Side-chain replacements in an antibody Fv against a Variovorax lactonase family protein

The target is a beta-propeller fold lactonase family protein from Variovorax sp. 38R: MSTVATNDYPRAVAVDPTGRFAYVANLVSRTVSTYAIDPVTGALSPLAVPTVATENAPHSVTVDPSGRFAYVANRGSNTLSAYAIDSHSGALSPLARPAVATGSSPVAIAPAR

The starting Fv, with heavy (HC) and light (LC) chains each numbered sequentially: VH: EVQLVESGGGLVQPGGSLRLSCAASEFTVSSYFMSWVRQAPGKGLEWVSVITDFGDIMYADSVKGRFTISRDSSKNTLYLQMNSLRAEDTAVYYCARTNPYWTFEYWGQGTLVTVSS VL: DIQMTQPPSPLFASVGDRVTITCRASQSIKIYLAWYQQKPGKAPKLLIYKASTLQSGVPSRFSGSGSETEFTLTISSLQPDDFATYYCQQSQSLPFTFGQGTKVEIK

Computed backbone of the complex, before any changes:
Amino acid sequence: MSTVATNDYPRAVAVDPTGRFAYVANLVSRTVSTYAIDPVTGALSPLAVPTVATENAPHSVTVDPSGRFAYVANRGSNTLSAYAIDSHSGALSPLARPAVATGSSPVAIAPAR
Amino acid sequence: EVQLVESGGGLVQPGGSLRLSCAASEFTVSSYFMSWVRQAPGKGLEWVSVITDFGDIMYADSVKGRFTISRDSSKNTLYLQMNSLRAEDTAVYYCARTNPYWTFEYWGQGTLVTVSS
Amino acid sequence: DIQMTQPPSPLFASVGDRVTITCRASQSIKIYLAWYQQKPGKAPKLLIYKASTLQSGVPSRFSGSGSETEFTLTISSLQPDDFATYYCQQSQSLPFTFGQGTKVEIK
């Protein structure tokens, strides 16, 4: 099957720089869905912890060039959620301040489009 | 203060069409999430559609493909185009300003749509 | 779809009573529950969102509590203006769904 379930209203997807993990921002359910990417087939399979919480109306998701961090722009709360990426599992862990108010981070410019 | 006024309801035969309007005052429609919620006579509430301030649109399955939500910033007005109407679409239709938690914070007084053969 | 269940109507009460209305979700909705008040011939009015956050302009006698699947609206001392139908609504998942309503009537 070429599709995989995600949460309500998948809005945006990002792939880590190594091509091993995919992250989907789910606008309504306030989550990011997390997947491993099969290196041969490209098939997606949910990670062990298949979702992580965001703030309201996550609109976009970006993985930094090093593959160590993911950022989610929450358009509904005007915040940025930040996560560390486990390099082996791809799992997202919220940083100590997982939501940052708009105007306090350079990443906020990118999600505003 | 915040005011929403629906219009365009009426009696229509099955298979017919109507366009509902919702004129807003004291706020800009395109800067908020806006929804349509309906209530069949003597029944409970049913969410119909939402448009976000960034232009994303969602519909209840029962109206998908038949109803179209839209807005016109120059008239500060929300619309619901209803096509292929069915008896089960009979309801009072409310427009509502919707907060980012997907709850309906301000409502108009509604406009009645009756679909009968 | 997430089904929202409220107790059978009507609920009879007198002015001054503490009134409690419950709402159950068929699966976890975390805290994403709202309460609305509706009087005959009128539009609903938002009372509470995020389970316990009081909407601006709503009297403090209204309060909400609960999480996951079980939620409660409380009116600490019922006033004549509070005889109405109360709906809960979940906003965790599409489609957004309402309970069938609980009508509070004079005893």

All structures and binding outcomes here are computed predictions, untested by experiment.

Q: HC Met58 and LC Leu94 both rest against target Tyr9 and Val28, and the leucine's backbone hydrogen-bonds to target Asp8. Is HC p.Met58Leu with LC p.Leu94Ile a predicted upgrade or downgrade for binding?

A: Neither; a sideways move, so the starting design remains the incumbent. HC Leu58 keeps only target Tyr9, LC Ile94 keeps only Val28, and HC Asp53 loses its salt bridge to target Arg75. Similar hydrophobic side chains probably cover this patch adequately between them.

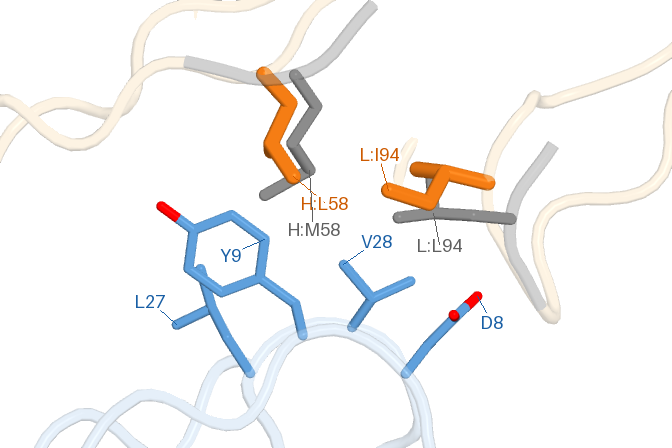
LC p.Leu94Ile and HC p.Met58Leu, with old side chains gray, new ones orange, and target Asp8, Tyr9, Leu27 and Val28 blue. Only one of the repeated predictions is pictured each time, with dashes for its possible hydrogen bonds; the description keeps to bonds found in a majority of the models.

Q: HC Trp102 lies against target Leu27 and Val28, and LC Leu94 against Tyr9 and Val28. Does HC p.Trp102Leu with LC p.Leu94Phe sort as a stronger binder, a weaker binder or no change?

A: A much weaker binder, by prediction. No reliable pose emerges, so new contacts are unknown. Shrinking one side chain and enlarging the other may spoil the fit around target Val28.

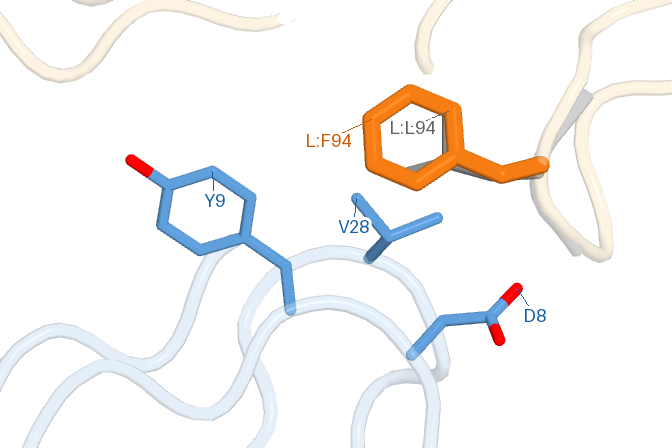
LC p.Leu94Phe with target Asp8, Tyr9 and Val28.

Q: HC Asp56 touches target Tyr9 and forms a salt bridge with Arg11, while LC Leu94 also meets Tyr9. How do HC p.Asp56Tyr and LC p.Leu94Phe affect the computed favourability of binding?

A: It drops sharply. The Fv cannot be placed with confidence. Losing the charge that pairs with target Arg11 is a plausible cost, as is crowding from the added rings.

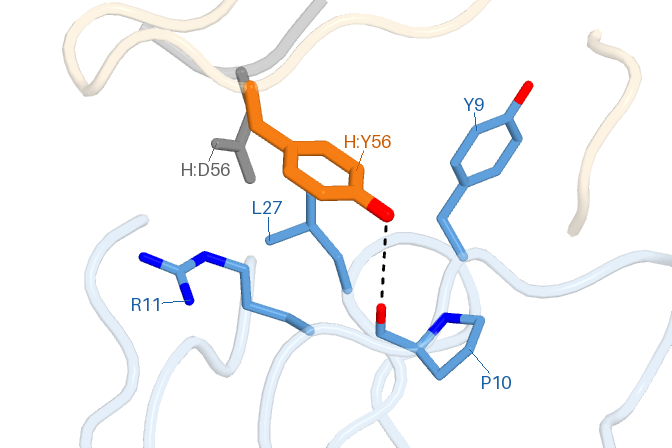
HC p.Asp56Tyr with target Tyr9, Pro10, Arg11 and Leu27.

Q: HC Met58 covers target Tyr9 and Val28, and HC Trp102 covers Leu27 and Val28. Is HC p.Met58Asp with HC p.Trp102Phe an upgrade or a downgrade?

A: A large predicted downgrade, again without a trustworthy pose. Burying a carboxylate against hydrophobic groups is generally costly, and the smaller ring may leave a gap.

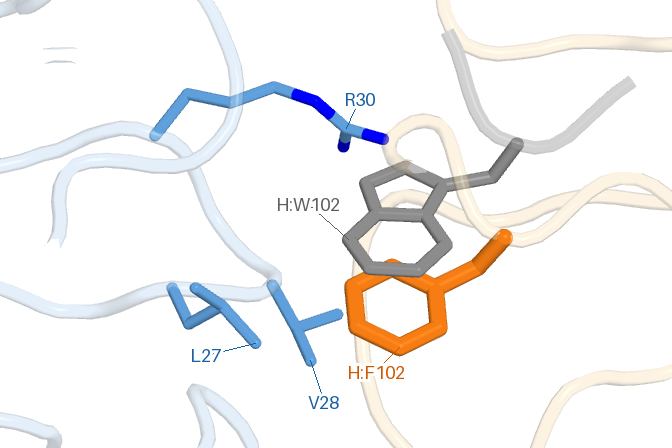
HC p.Trp102Phe with target Leu27, Val28 and Arg30.

Q: HC Phe54, in CDR-H2, contacts target Leu27, His59 and Arg75, and HC Pro100, in CDR-H3, contacts Gly76. Do HC p.Phe54Trp and HC p.Pro100Met give stronger, weaker or unchanged binding?

A: Stronger predicted binding, and this becomes the incumbent. HC Trp54 adds target Ala57, and HC Met100 adds Asn56 and Ser77. The broader packing seems to outweigh the loss of the HC Asp53 salt bridge.

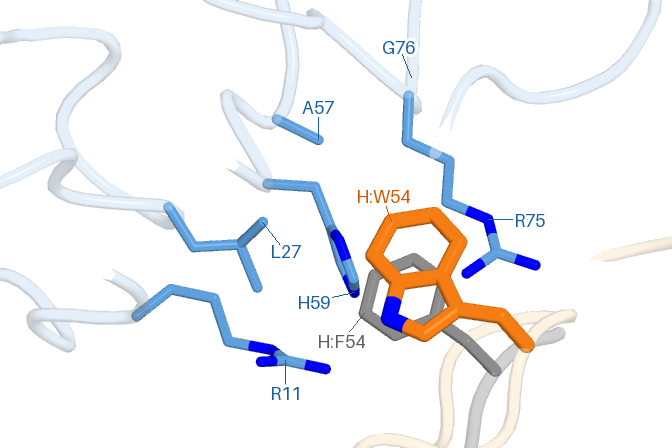
HC p.Phe54Trp with target Leu27, Ala57, His59 and Arg75.

Q: HC Trp54 now spans target Leu27, Ala57, His59 and Arg75. LC Leu94 touches target Asn7, Tyr9 and Val28, bonding backbone to backbone with Asn7. How does modelled binding favourability respond to HC p.Trp54Thr with LC p.Leu94Gln?

A: It goes down. HC Thr54 hydrogen-bonds to target His59 but gives up Leu27 and Ala57, while LC Gln94 turns to Asp8. The new polar bonds apparently fail to repay the lost packing.

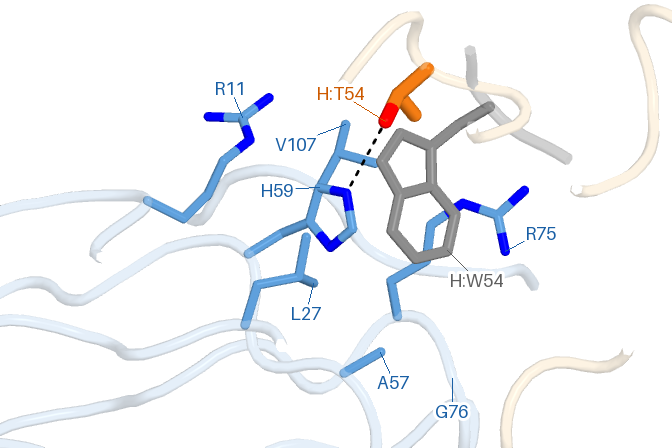
HC p.Trp54Thr with target Leu27, Ala57, His59 and Arg75.

Q: Starting from those same residues and contacts, is HC p.Trp54Leu with LC p.Leu94Tyr an upgrade or a downgrade?

A: A predicted downgrade. HC Leu54 retains only target His59 and Arg75, and LC Tyr94 contacts only Asp8. The HC Asp53 salt bridge returns, as in the previous round, without rescuing the design. Shape probably matters here alongside hydrophobicity.

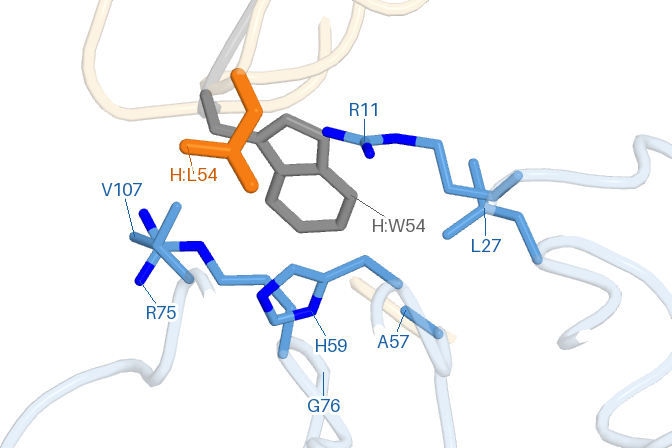
HC p.Trp54Leu with target Leu27, Ala57, His59 and Arg75.

Q: HC Asp56 pairs with target Arg11, and LC Leu94 sits among Asn7, Tyr9 and Val28. Where does HC p.Asp56Ile with LC p.Leu94Val belong: stronger, weaker or unchanged?

A: Far weaker in predicted binding. HC Ile56 touches target Arg11 and Leu27 but cannot form the salt bridge. LC Val94 keeps target Tyr9 and Val28 but loses Asn7. Either loss could be responsible.

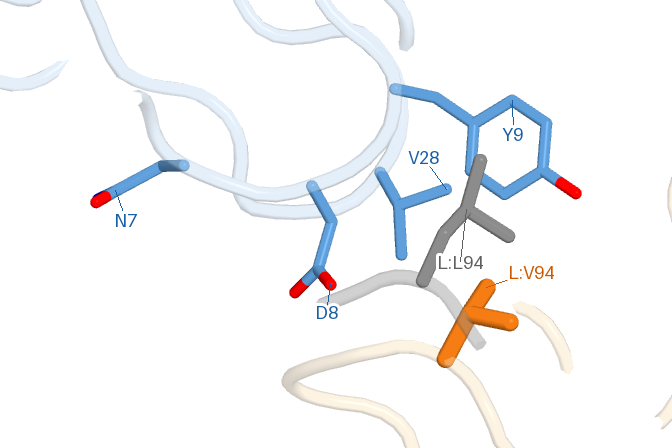
LC p.Leu94Val with target Asn7, Asp8, Tyr9 and Val28.

Q: LC Tyr32, in CDR-L1, leans on target Arg30, and LC Leu94, in CDR-L3, on Asn7, Tyr9 and Val28. What do LC p.Tyr32Asp and LC p.Leu94Asn do to computed binding favourability?

A: It falls. LC Asp32 gains a salt bridge to target Arg30, but LC Asn94 holds only the backbone bond to Asn7. The ion pair seems worth less than the packing surrendered at both positions.

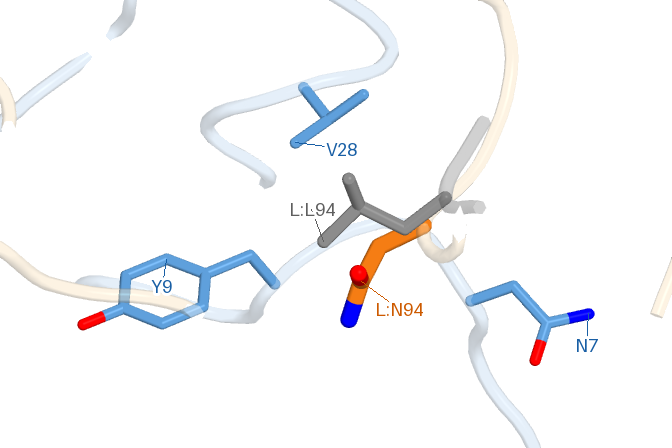
LC p.Leu94Asn with target Asn7, Tyr9 and Val28.

Q: HC Asp56 bridges to target Arg11, and the LC Ser91 backbone hydrogen-bonds to Arg30. Is HC p.Asp56Glu with LC p.Ser91Asn an upgrade or a downgrade?

A: A predicted upgrade, and both replacements carry forward. HC Glu56 keeps the salt bridge, hydrogen-bonds to target Tyr9 and lies against Tyr9 and Leu27, although HC Trp54 loses Leu27. LC Asn91 keeps the backbone bond. Glutamate's extra reach is a likely explanation, but this round does not isolate it.

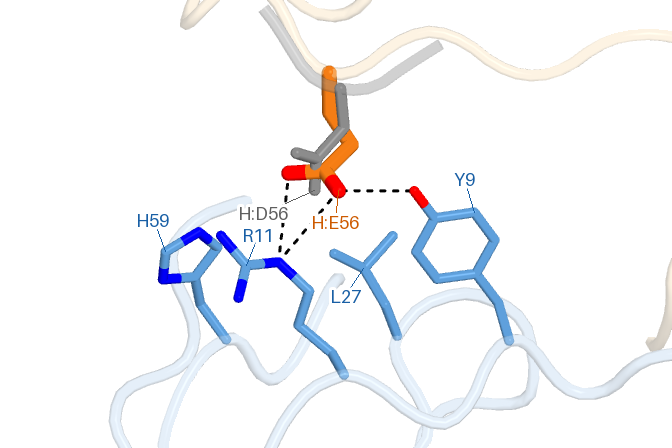
HC p.Asp56Glu with target Tyr9, Arg11, Leu27 and His59.

Q: HC Trp54 meets target Ala57, His59 and Arg75, and LC Leu94 still meets Asn7, Tyr9 and Val28. Do HC p.Trp54Gln and LC p.Leu94Thr make a stronger binder, a weaker one or neither?

A: A weaker one, as modelled. The pose shifts, leaving HC Gln54 with only target Arg75 and LC Thr94 with Asp8, while HC Met100 leaves Asn56 and Ser77. The two hydrophobic residues may have helped hold the Fv in register.

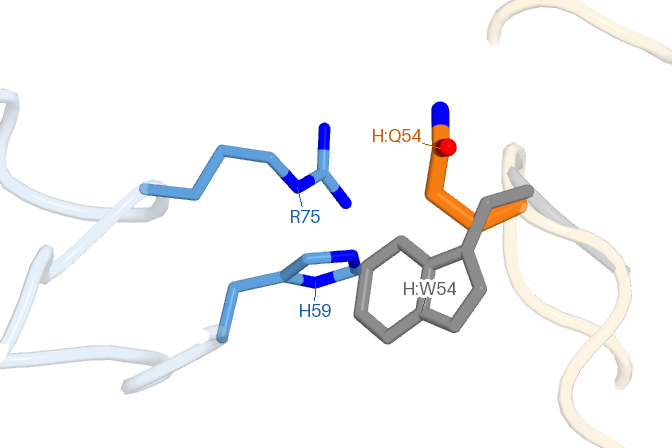
HC p.Trp54Gln with target His59 and Arg75, the old binder superimposed on the new pose.

Q: HC Tyr101 touches target Asn56 and bonds through its backbone to Arg30. LC Ser93 touches target Thr6 and hydrogen-bonds to Asp8. How do HC p.Tyr101Arg and LC p.Ser93Arg affect predicted binding favourability?

A: It falls steeply. LC Arg93 forms a salt bridge with target Asp8 but leaves Thr6, and HC Arg101 loses Asn56. A positive charge beside target Arg30 probably brings repulsion.

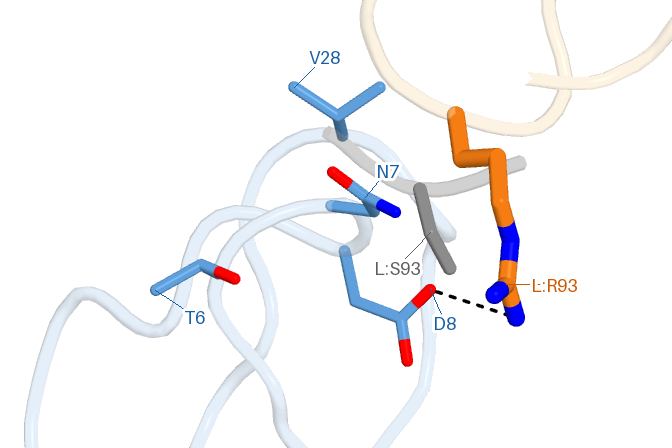
LC p.Ser93Arg with target Thr6, Asn7, Asp8 and Val28.

Q: HC Phe33, in CDR-H1, only grazes target Gly76, and HC Tyr101 sits by Arg30 and Asn56. Is HC p.Phe33Trp with HC p.Tyr101Glu an upgrade or a downgrade?

A: A predicted upgrade, and the new incumbent. HC Trp33 settles against target Ala57 and Gly76. HC Glu101 keeps the backbone bond, adding a salt bridge to target Arg30 and a hydrogen bond to Asn56. The larger ring and the complementary charge may both contribute.

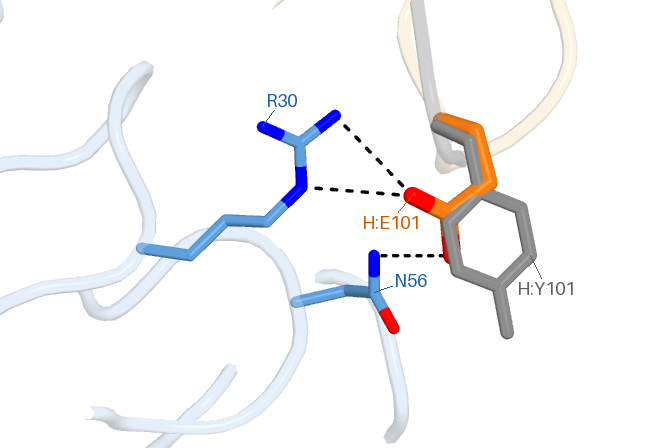
HC p.Tyr101Glu with target Arg30 and Asn56.

Q: HC Glu101 engages target Arg30 and Asn56, and LC Tyr32 flanks that arginine. Does HC p.Glu101Lys with LC p.Tyr32Met sort as stronger, weaker or unchanged?

A: Much weaker in expected binding, with no dependable pose. Lysine probably repels target Arg30, as arginine seemed to, though removing the tyrosine ring may also hurt.

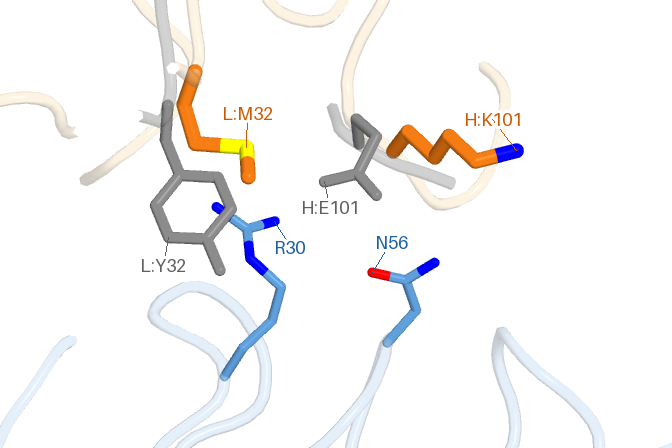
HC p.Glu101Lys and LC p.Tyr32Met with target Arg30 and Asn56.

Q: HC Trp102 covers target Leu27 and Val28 and hydrogen-bonds to the Val28 backbone. LC Leu94 contacts target Asn7, Tyr9 and Val28. How does computed binding favourability change with HC p.Trp102Phe and LC p.Leu94Ser?

A: It goes far down. HC Phe102, lacking the indole NH, loses the hydrogen bond and also target Leu27. LC Ser94 bonds to target Asp8 but leaves Asn7 and Val28. A looser grip around that valine is the likely cost.

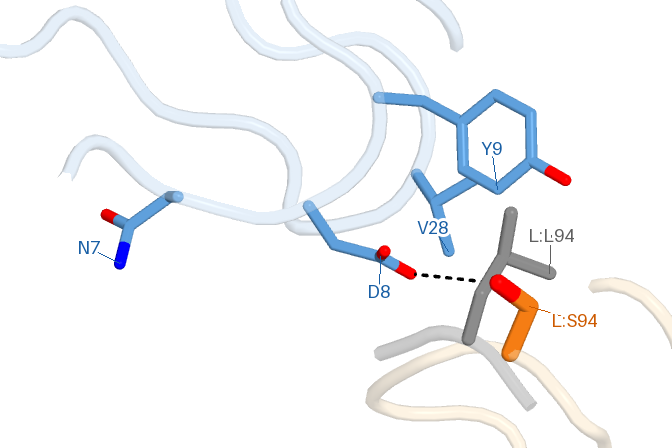
LC p.Leu94Ser with target Asn7, Asp8, Tyr9 and Val28.

Q: HC Trp54 rests on target His59 and Arg75, and HC Glu56 engages Tyr9 and Arg11. Is restoring the starting residues, through HC p.Trp54Phe and HC p.Glu56Asp, an upgrade or a downgrade?

A: A predicted downgrade, so the incumbent stands. HC Phe54 gains target Leu27 and Ala57, which does not explain the decline. HC Asp56 keeps its salt bridge but loses target Tyr9, again suggesting that reach matters.

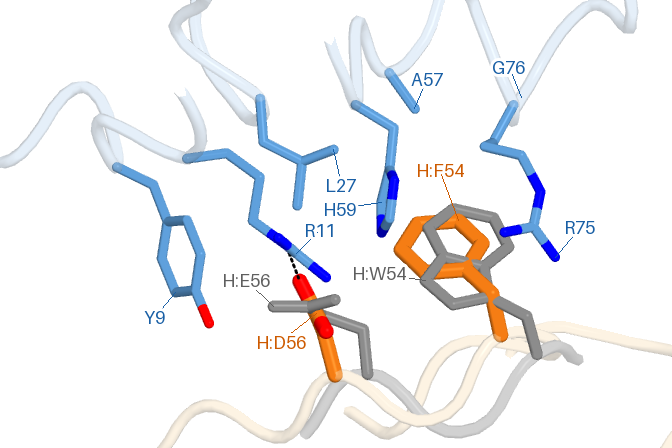
HC p.Trp54Phe and HC p.Glu56Asp with target Tyr9, Arg11, Leu27, Ala57, His59 and Arg75.

The best design carries HC p.Phe33Trp, p.Phe54Trp, p.Asp56Glu, p.Pro100Met and p.Tyr101Glu, plus LC p.Ser91Asn. It is predicted to bind far better than the start, with moderate confidence in the modelled interface.

Its sequence: VH: EVQLVESGGGLVQPGGSLRLSCAASEFTVSSYWMSWVRQAPGKGLEWVSVITDWGEIMYADSVKGRFTISRDSSKNTLYLQMNSLRAEDTAVYYCARTNMEWTFEYWGQGTLVTVSS VL: DIQMTQPPSPLFASVGDRVTITCRASQSIKIYLAWYQQKPGKAPKLLIYKASTLQSGVPSRFSGSGSETEFTLTISSLQPDDFATYYCQQNQSLPFTFGQGTKVEIK

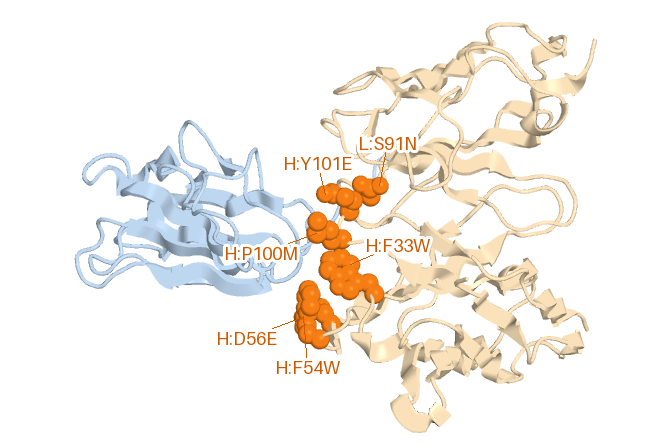
The whole final complex, with the target pale blue, the binder pale orange and side chains that differ from the start as orange spheres.

The predictions favor glutamates facing the target's arginines: HC Glu56 for Arg11 and nearby Tyr9, and HC Glu101 for Arg30 and Asn56. LC Tyr32 and LC Asn91 also surround target Arg30. They favor hydrophobic cover for target Tyr9, Leu27 and Val28, supplied by HC Trp102, HC Met58, LC Leu94 and LC Phe96. Large side chains at HC 33, 54 and 100 suit the target surface around Ala57, His59 and Arg75 to Ser77.

Because replacements come in pairs, each single-position preference is an inference. The predictions argue against a positive charge at HC 101, an uncharged HC 56, a nonaromatic HC 54 and a smaller HC 102. At LC 94, isoleucine is the only substitute tried in a design that holds level. They also discourage giving up close hydrophobic packing just to gain a hydrogen bond or salt bridge.